# Reshaping a minibinder's interface with carbon monoxide dehydrogenase

The target is carbon monoxide dehydrogenase from an unclassified Pyrobaculum, possibly a single domain of it.

Target sequence: MSSLELRFEGVLPRPPRRSVEEVAKCLGWSYEGVEAGRHVLAIPLDAPLLKAPKVYIREEPGRYVGLGAAPAGELTFEILIEKSGEAYRWLFRGVQRGLINMLGRHFFEGLASRLVERIMRCL

Starting binder: SKSKKKEIKRLINAEKAFRIFVEIMEKLYRDGGLSEEELREVRRAYKNFAKKVRREIKRLERRER

Co-folded model of the target and the binder:
């Protein structure tokens, strides 16, 4: 099974201020609580026969470490946030595996960068 | 045969897994996180993948004769 590495970086539009639960609400995702030291989020689908994909996040000072999992693929990722002067810079690194990789790097670089920027706006 | 039935089930499950991915992309589109062009690309990829899966299943069923 092939893997696809994704890397993005940028600057937060403001100092980070939201908890993981508040970020989930901002994104329109469900917050399910904490399991084994990780926040559990779900992406609600309008298809009631399909299981909602879940995202598991361990929060550390200046760092989020996570796993997004669905039947067609999974993404392990890390988000680093660093204050530089008055700005907060962020770095996203992820490794994606699964059937969905057939869509290719270019597709996921576009999709993932926009999703990550949306997440950063919710921080 | 058992081997052929197992392969057919694996193919069906792969198509279902890709369908779940399409549903995730549909939600991202409704939430403004996916462009219309990207959604069309995902739908096209699913359609093509589903066609390949169905052809392979028919091929496996024909060889059983």
């Amino acid at each position: 099974m092939s893997s696809l590495e994704l890397r993005f970086e940028g600057v937060l539009p403001r100092p980070p201020r939201r908890s993981v639960e508040e970020v989930a609400k901002c994104l329109g995702w469900s917050y399910e609580g904490v399991e084994a030291g990780r926040h559990v989020l779900a992406i609600p689908l309008d298809a009631p026969l399909l299981k909602a994909p879940k995202v598991y996040i361990r929060e550390e000072p200046g760092r989020y470490v996570g796993l997004g999992a669905a039947p067609a693929g999974e993404l392990t990722f890390e988000i680093l946030i660093e204050k530089s002067g008055e700005a907060y810079r962020w770095l996203f690194r992820g490794v994606q595996r699964g059937l969905i990789n057939m869509l290719g790097r270019h597709f996921f670089e576009g999709l993932a960068s926009r999703l990550v920027e949306r997440i950063m706006r919710c921080l | 045969s058992k081997s052929k039935k197992k392969e057919i089930k694996r193919l069906i499950n792969a198509e279902k897994a890709f369908r779940i991915f399409v549903e995730i992309m549909e939600k991202l589109y409704r939430d403004g996180g996916l462009s219309e062009e990207e959604l069309r690309e995902v739908r096209r990829a699913y359609k093509n993948f589903a066609k390949k899966v169905r052809r392979e299943i028919k091929r496996l069923e024909r060889r059983e004769r």

All structures and binding effects described here are computed predictions, not measurements.

## Contacts along the binder's helices

The first variant changes binder lysine 27 to leucine and glutamate 38 to valine, and ranks lower than the starting design, our reference. Originally, Lys27 lies against target Ile43 and Pro44, while Glu38 touches target Phe107, hydrogen-bonds to the Leu111 backbone and forms a salt bridge with Arg114. The variant cannot be placed reliably, so its contacts are unknown.

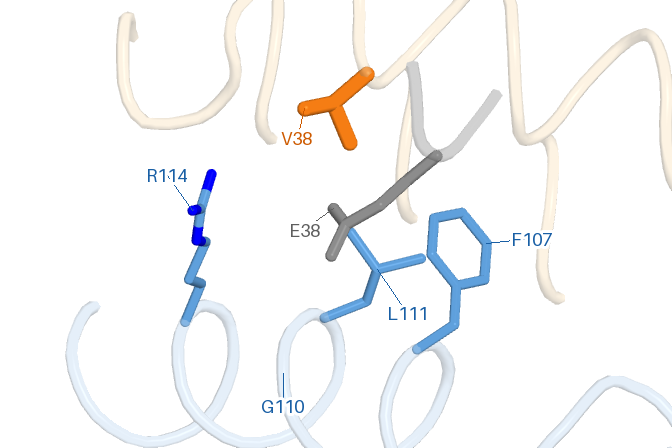
Glutamate 38 (gray, old) to valine (orange, new), with target Phe107, Leu111 and Arg114 in blue. Here and below, any dashes link polar atoms that lie close in one sampled model; the text goes by what most predictions agree on, which may be fewer bonds.

Mutating isoleucine 20 to asparagine leaves computed binding about level. Both side chains rest on target Leu50 and Pro71, and binder Ile24 gains target Leu45. This position apparently accepts a polar group of similar size.

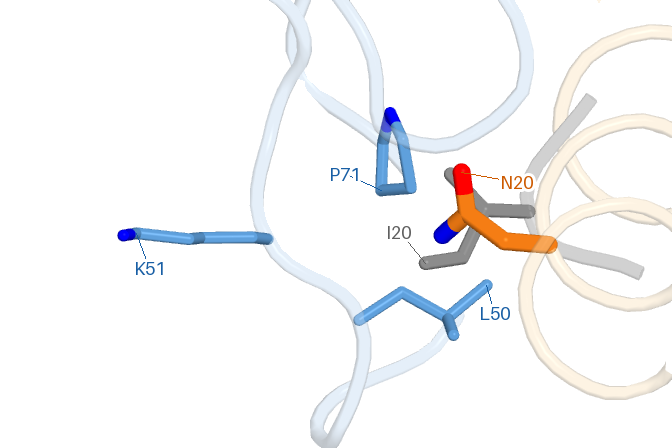
Isoleucine 20 to asparagine, beside target Leu50, Lys51 and Pro71.

With isoleucine 24 to proline and lysine 27 to glutamine, the modelled interface deteriorates sharply. The reference's Ile24 meets target Pro53, but the variant has no dependable placement. Proline lacks the backbone hydrogen a helix needs, making it the likelier culprit.

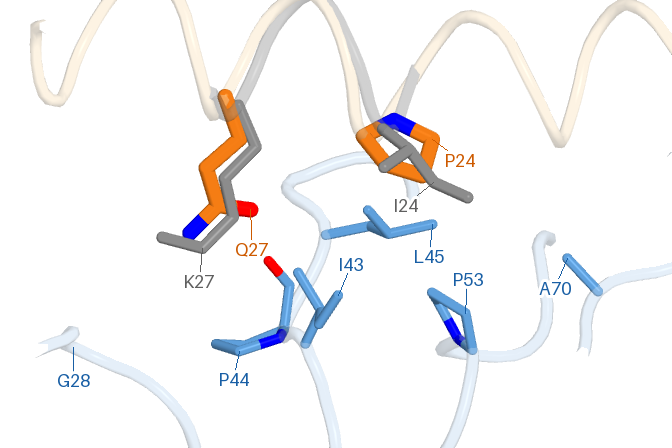
Isoleucine 24 to proline and lysine 27 to glutamine, overlaid on the reference pose near target Ile43, Pro44 and Pro53.

Changing isoleucine 24 to glutamate and arginine 30 to phenylalanine sends computed binding far down. No trustworthy complex emerges. Burying a charge near target Pro53 could be costly, as could losing Arg30's salt bridge to target Asp46.

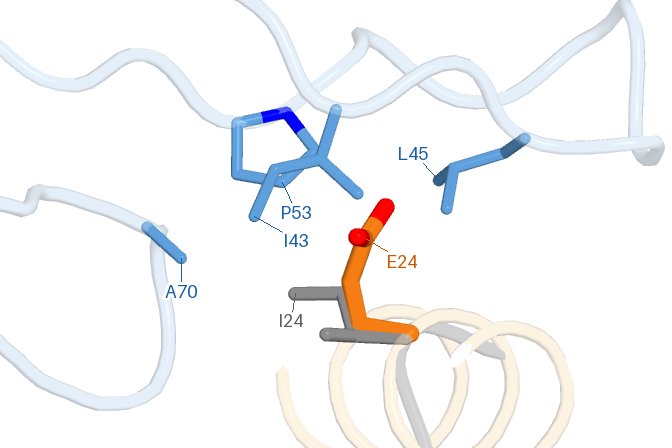
Isoleucine 24 to glutamate, overlaid on the reference pose near target Leu45 and Pro53.

Lysine 27 to glutamate, paired with glutamate 38 to methionine, ranks far lower. The pair reverses a charge beside target Ile43 and removes the partner of target Arg114. The resulting geometry is uncertain, and neither mutation can be blamed alone.

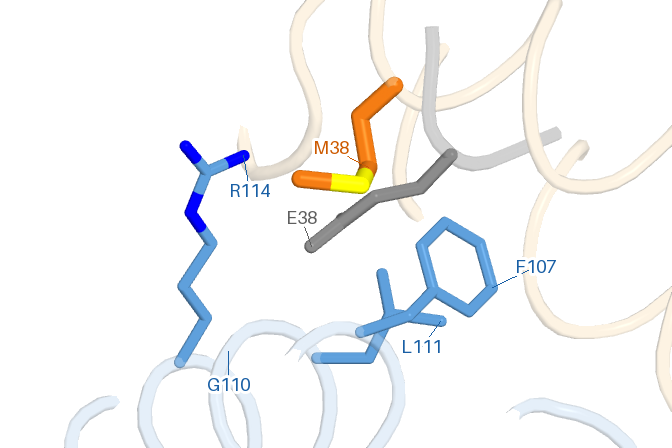
Glutamate 38 to methionine, with target Phe107, Leu111 and Arg114.

Alanine 17 to leucine with glutamate 38 to phenylalanine also ranks far lower. The small Ala17 sits against target Pro71 and Ala72. Crowding there or losing the Glu38 salt bridge might explain the drop, but there is no reliable pose to check.

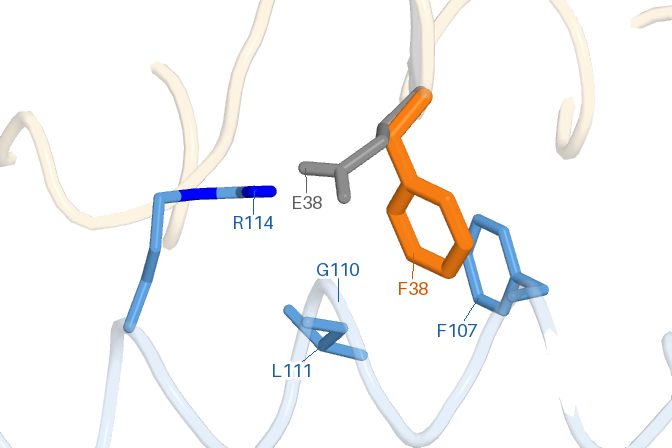
Glutamate 38 to phenylalanine, overlaid on the reference pose by target Phe107 and Arg114.

Arginine 30 to alanine leaves the ranking essentially unchanged. The salt bridge to target Asp46 disappears, and binder Lys27 loses target Ile43. That bridge seems dispensable, which casts suspicion on Glu24 in the earlier pair, although Phe30 may carry its own cost.

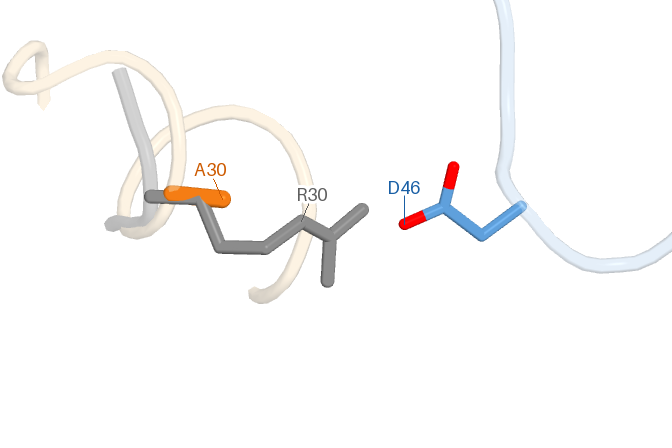
Arginine 30 to alanine, opposite target Asp46.

For phenylalanine 18 to glycine plus leucine 34 to tyrosine, computed binding goes down. In the reference, Phe18 covers target Leu99 and Met102, and the loop's Leu34 touches target Leu111. The variant's placement is unresolved, but lost hydrophobic surface and added loop bulk are both plausible causes.

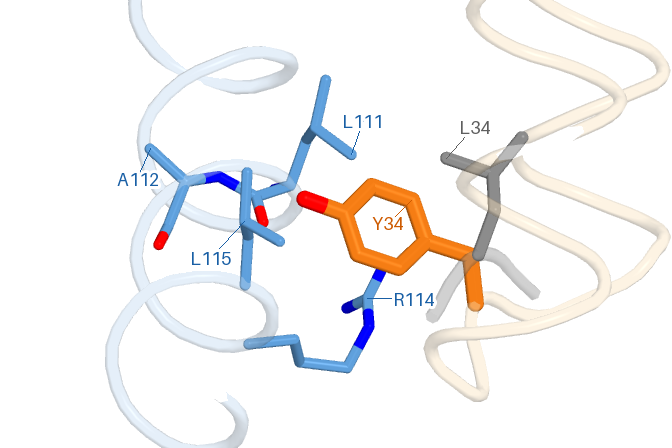
Leucine 34 to tyrosine, overlaid on the reference pose near target Leu111, Arg114 and Leu115.

Combining alanine 17 to serine with alanine 45 to tyrosine makes the modelled interface deteriorate. Serine adds polarity beside target Pro71, while tyrosine puts a large ring where Ala45 only grazes target Leu103. Either could fit poorly, and no credible pose distinguishes them.

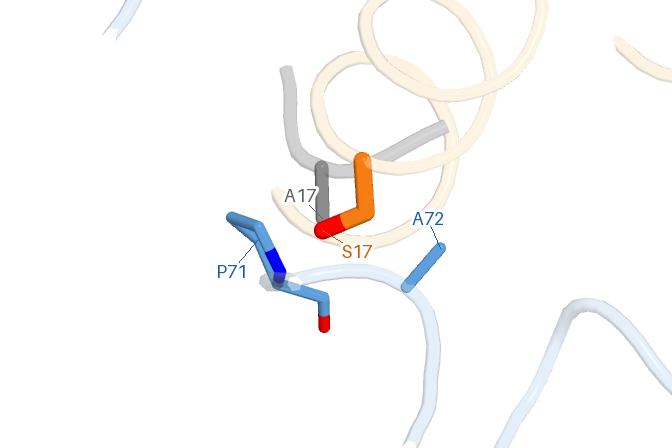
Alanine 17 to serine, beside target Pro71 and Ala72.

## The connecting loop and nearby helix positions

With glycine 33 to leucine, computed binding goes up greatly, and this variant becomes the reference. Gly33 only brushes target Leu111 and Arg114. Leu33 nestles against target Arg114, Leu115 and Arg118, and its backbone hydrogen-bonds to Arg114. Leucine probably suits this spot because arginine's hydrocarbon stem offers a nonpolar surface despite its charged tip.

Elsewhere, binder Met25 gains target Phe107, binder Leu28 gains target Leu111, and the binder's Asp31 backbone hydrogen-bonds to target Arg118. Binder Glu41 loses its contact with Phe107.

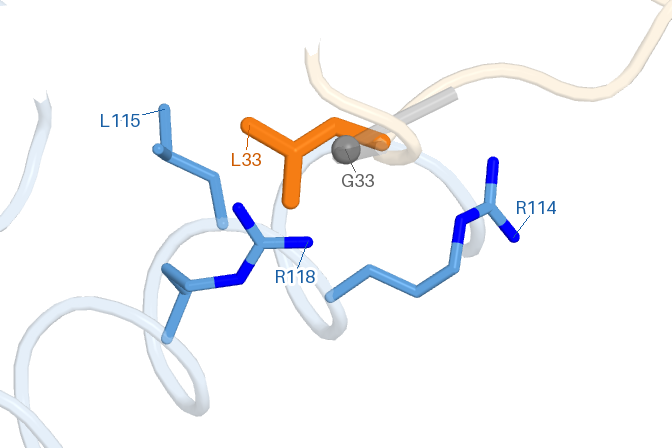
Glycine 33 to leucine, with target Arg114, Leu115 and Arg118.

Leucine 34 to valine ranks lower than this new reference. Leu34 now lies against target Phe107 and Leu111, whereas valine scarcely reaches Leu111 and Arg114. Binder Lys27 and Leu28 also lose target Ile43 and Leu111, respectively. Valine is hydrophobic but seems too short.

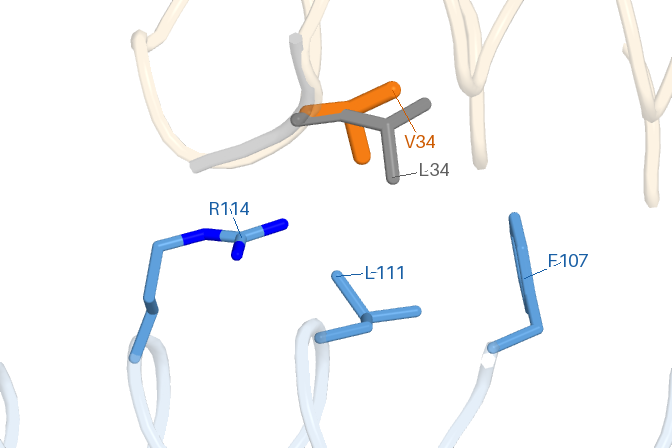
Leucine 34 to valine, near target Phe107, Leu111 and Arg114.

On changing leucine 28 to phenylalanine and alanine 45 to valine, the modelled interface improves, and both mutations join the reference. Phe28 keeps target Leu111 and extends to Ile43. Val45 settles on target Met102 and Leu103, and binder Val42 also gains Leu103. Both larger side chains appear to fill hydrophobic space, though their contributions cannot be separated.

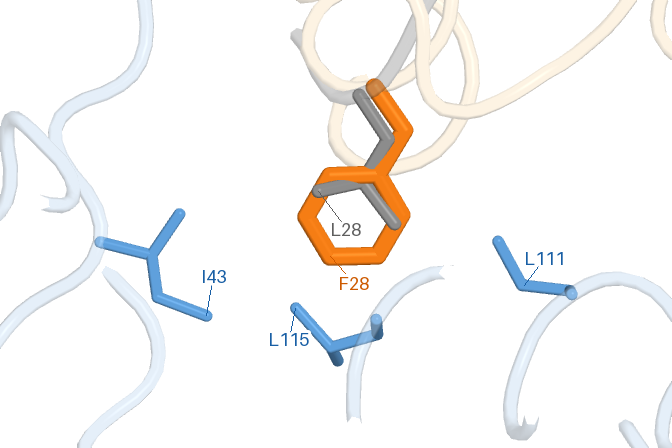
Leucine 28 to phenylalanine, among target Ile43, Leu111 and Leu115.

Leucine 34 to methionine together with valine 42 to glutamate drives computed binding steeply down. Val42 normally rests on target Leu103 and Phe107, which offer a charge no partner. Glutamate is therefore suspect, but the pose is uncertain and Met34 may contribute.

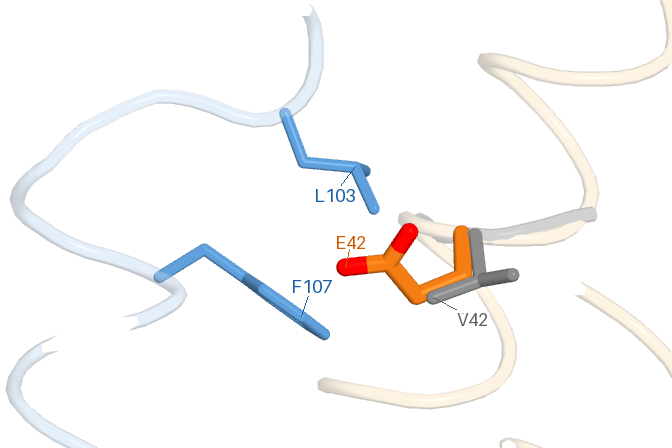
Valine 42 to glutamate, overlaid on the reference pose by target Leu103 and Phe107.

## Around target Pro71, Arg114 and Arg118

Alanine 17 to glycine ranks about even with the reference. Contact with target Pro71 and Ala72 fades, while binder Glu23 picks up target Ala47 and binder Phe28 reaches target Leu115. These gains may offset the missing methyl group.

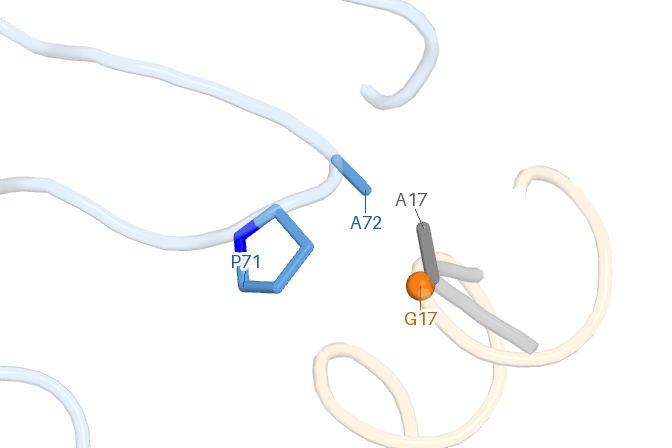
Alanine 17 to glycine, beside target Pro71 and Ala72.

After serine 35 to threonine, computed binding holds roughly steady. This loop serine has no lasting target contact and threonine merely skims target Arg114, so the position seems peripheral.

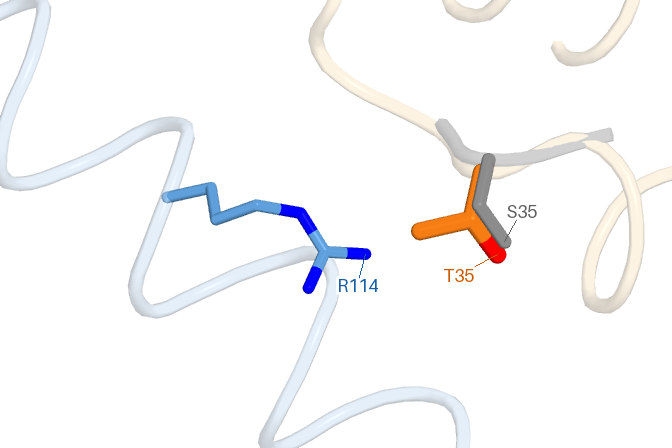
Serine 35 to threonine, near target Arg114.

Isoleucine 20 to asparagine, now made in the current reference, again ranks about the same. Asn20 keeps target Pro71 and trades contact with Leu50 for a hydrogen bond to the target's Lys51 backbone, apparently an even exchange.

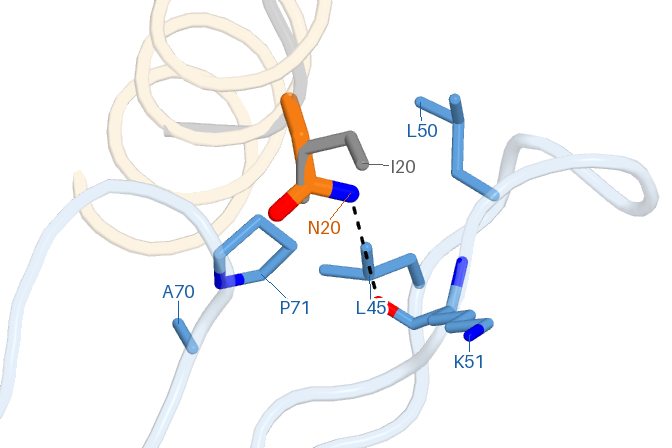
Isoleucine 20 to asparagine, with target Leu50, Lys51 and Pro71.

With phenylalanine 21 to tryptophan, the modelled interface deteriorates. Phe21 sits among target Ile100, Leu103 and Phe108. Tryptophan keeps Ile100 but otherwise meets target Ala70 and Gly73 and hydrogen-bonds to the Pro71 backbone, while binder Met25 gains target Ile100 and Phe108. The new contacts seemingly fail to repay the ring's departure from Leu103 and Phe108.

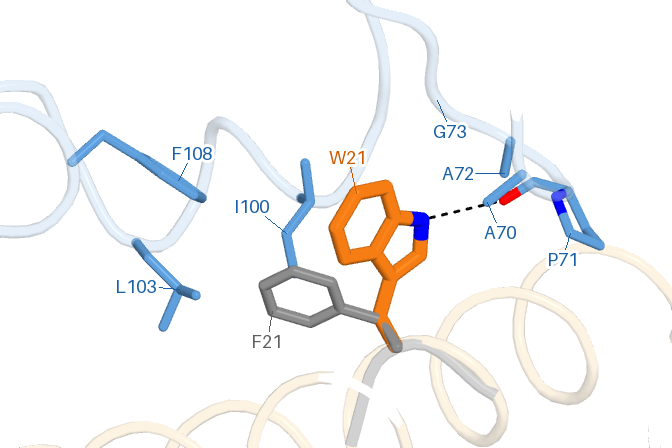
Phenylalanine 21 to tryptophan, among target Pro71, Ile100, Leu103 and Phe108.

Glycine 32 to serine makes little difference to computed binding. A glancing contact with target Arg118 becomes a hydrogen bond from the binder's backbone, and binder Glu23 gains target Ala47. The contacts do not explain why no benefit follows.

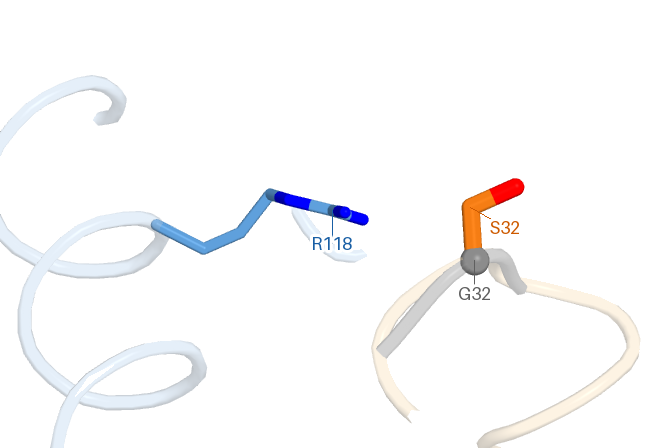
Glycine 32 to serine, beside target Arg118.

## The whole interface

The best design carries leucine 28 to phenylalanine, glycine 33 to leucine and alanine 45 to valine, and ranks far higher than the start.

Final binder: SKSKKKEIKRLINAEKAFRIFVEIMEKFYRDGLLSEEELREVRRVYKNFAKKVRREIKRLERRER

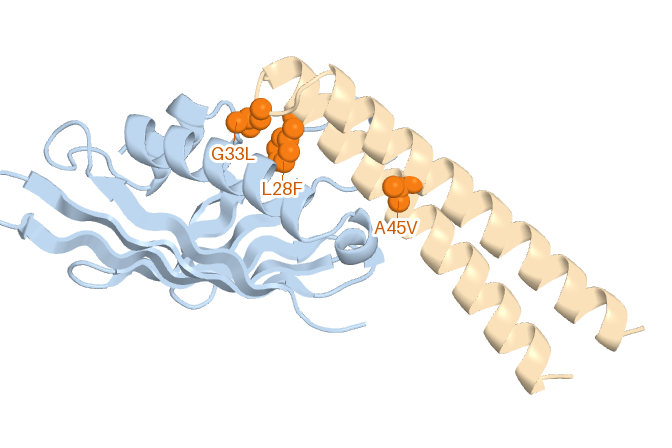
The final complex, with the target pale blue, the binder pale orange and the mutated side chains as orange spheres.

The predictions favor broad hydrophobic coverage of the target's helical surface from Leu99 to Arg118. The clearest gain comes from leucine at binder position 33, against target Arg114, Leu115 and Arg118. Phe28 and Val45 help as a pair. Fit matters as much as size, since phenylalanine outranks tryptophan at 21 and leucine outranks valine at 34. Binder Phe18, Met25, Val42 and Phe49 complete the modelled nonpolar face.

Paired mutations suggest, less firmly, keeping binder Ile24, Lys27 and Glu38, and avoiding proline within the first helix or negative charge at 24 and 42. Binder positions 17, 20, 30, 32 and 35 tolerate the single mutations tried. Overall, the predictions favor well-fitted nonpolar side chains over an extra hydrogen bond alone.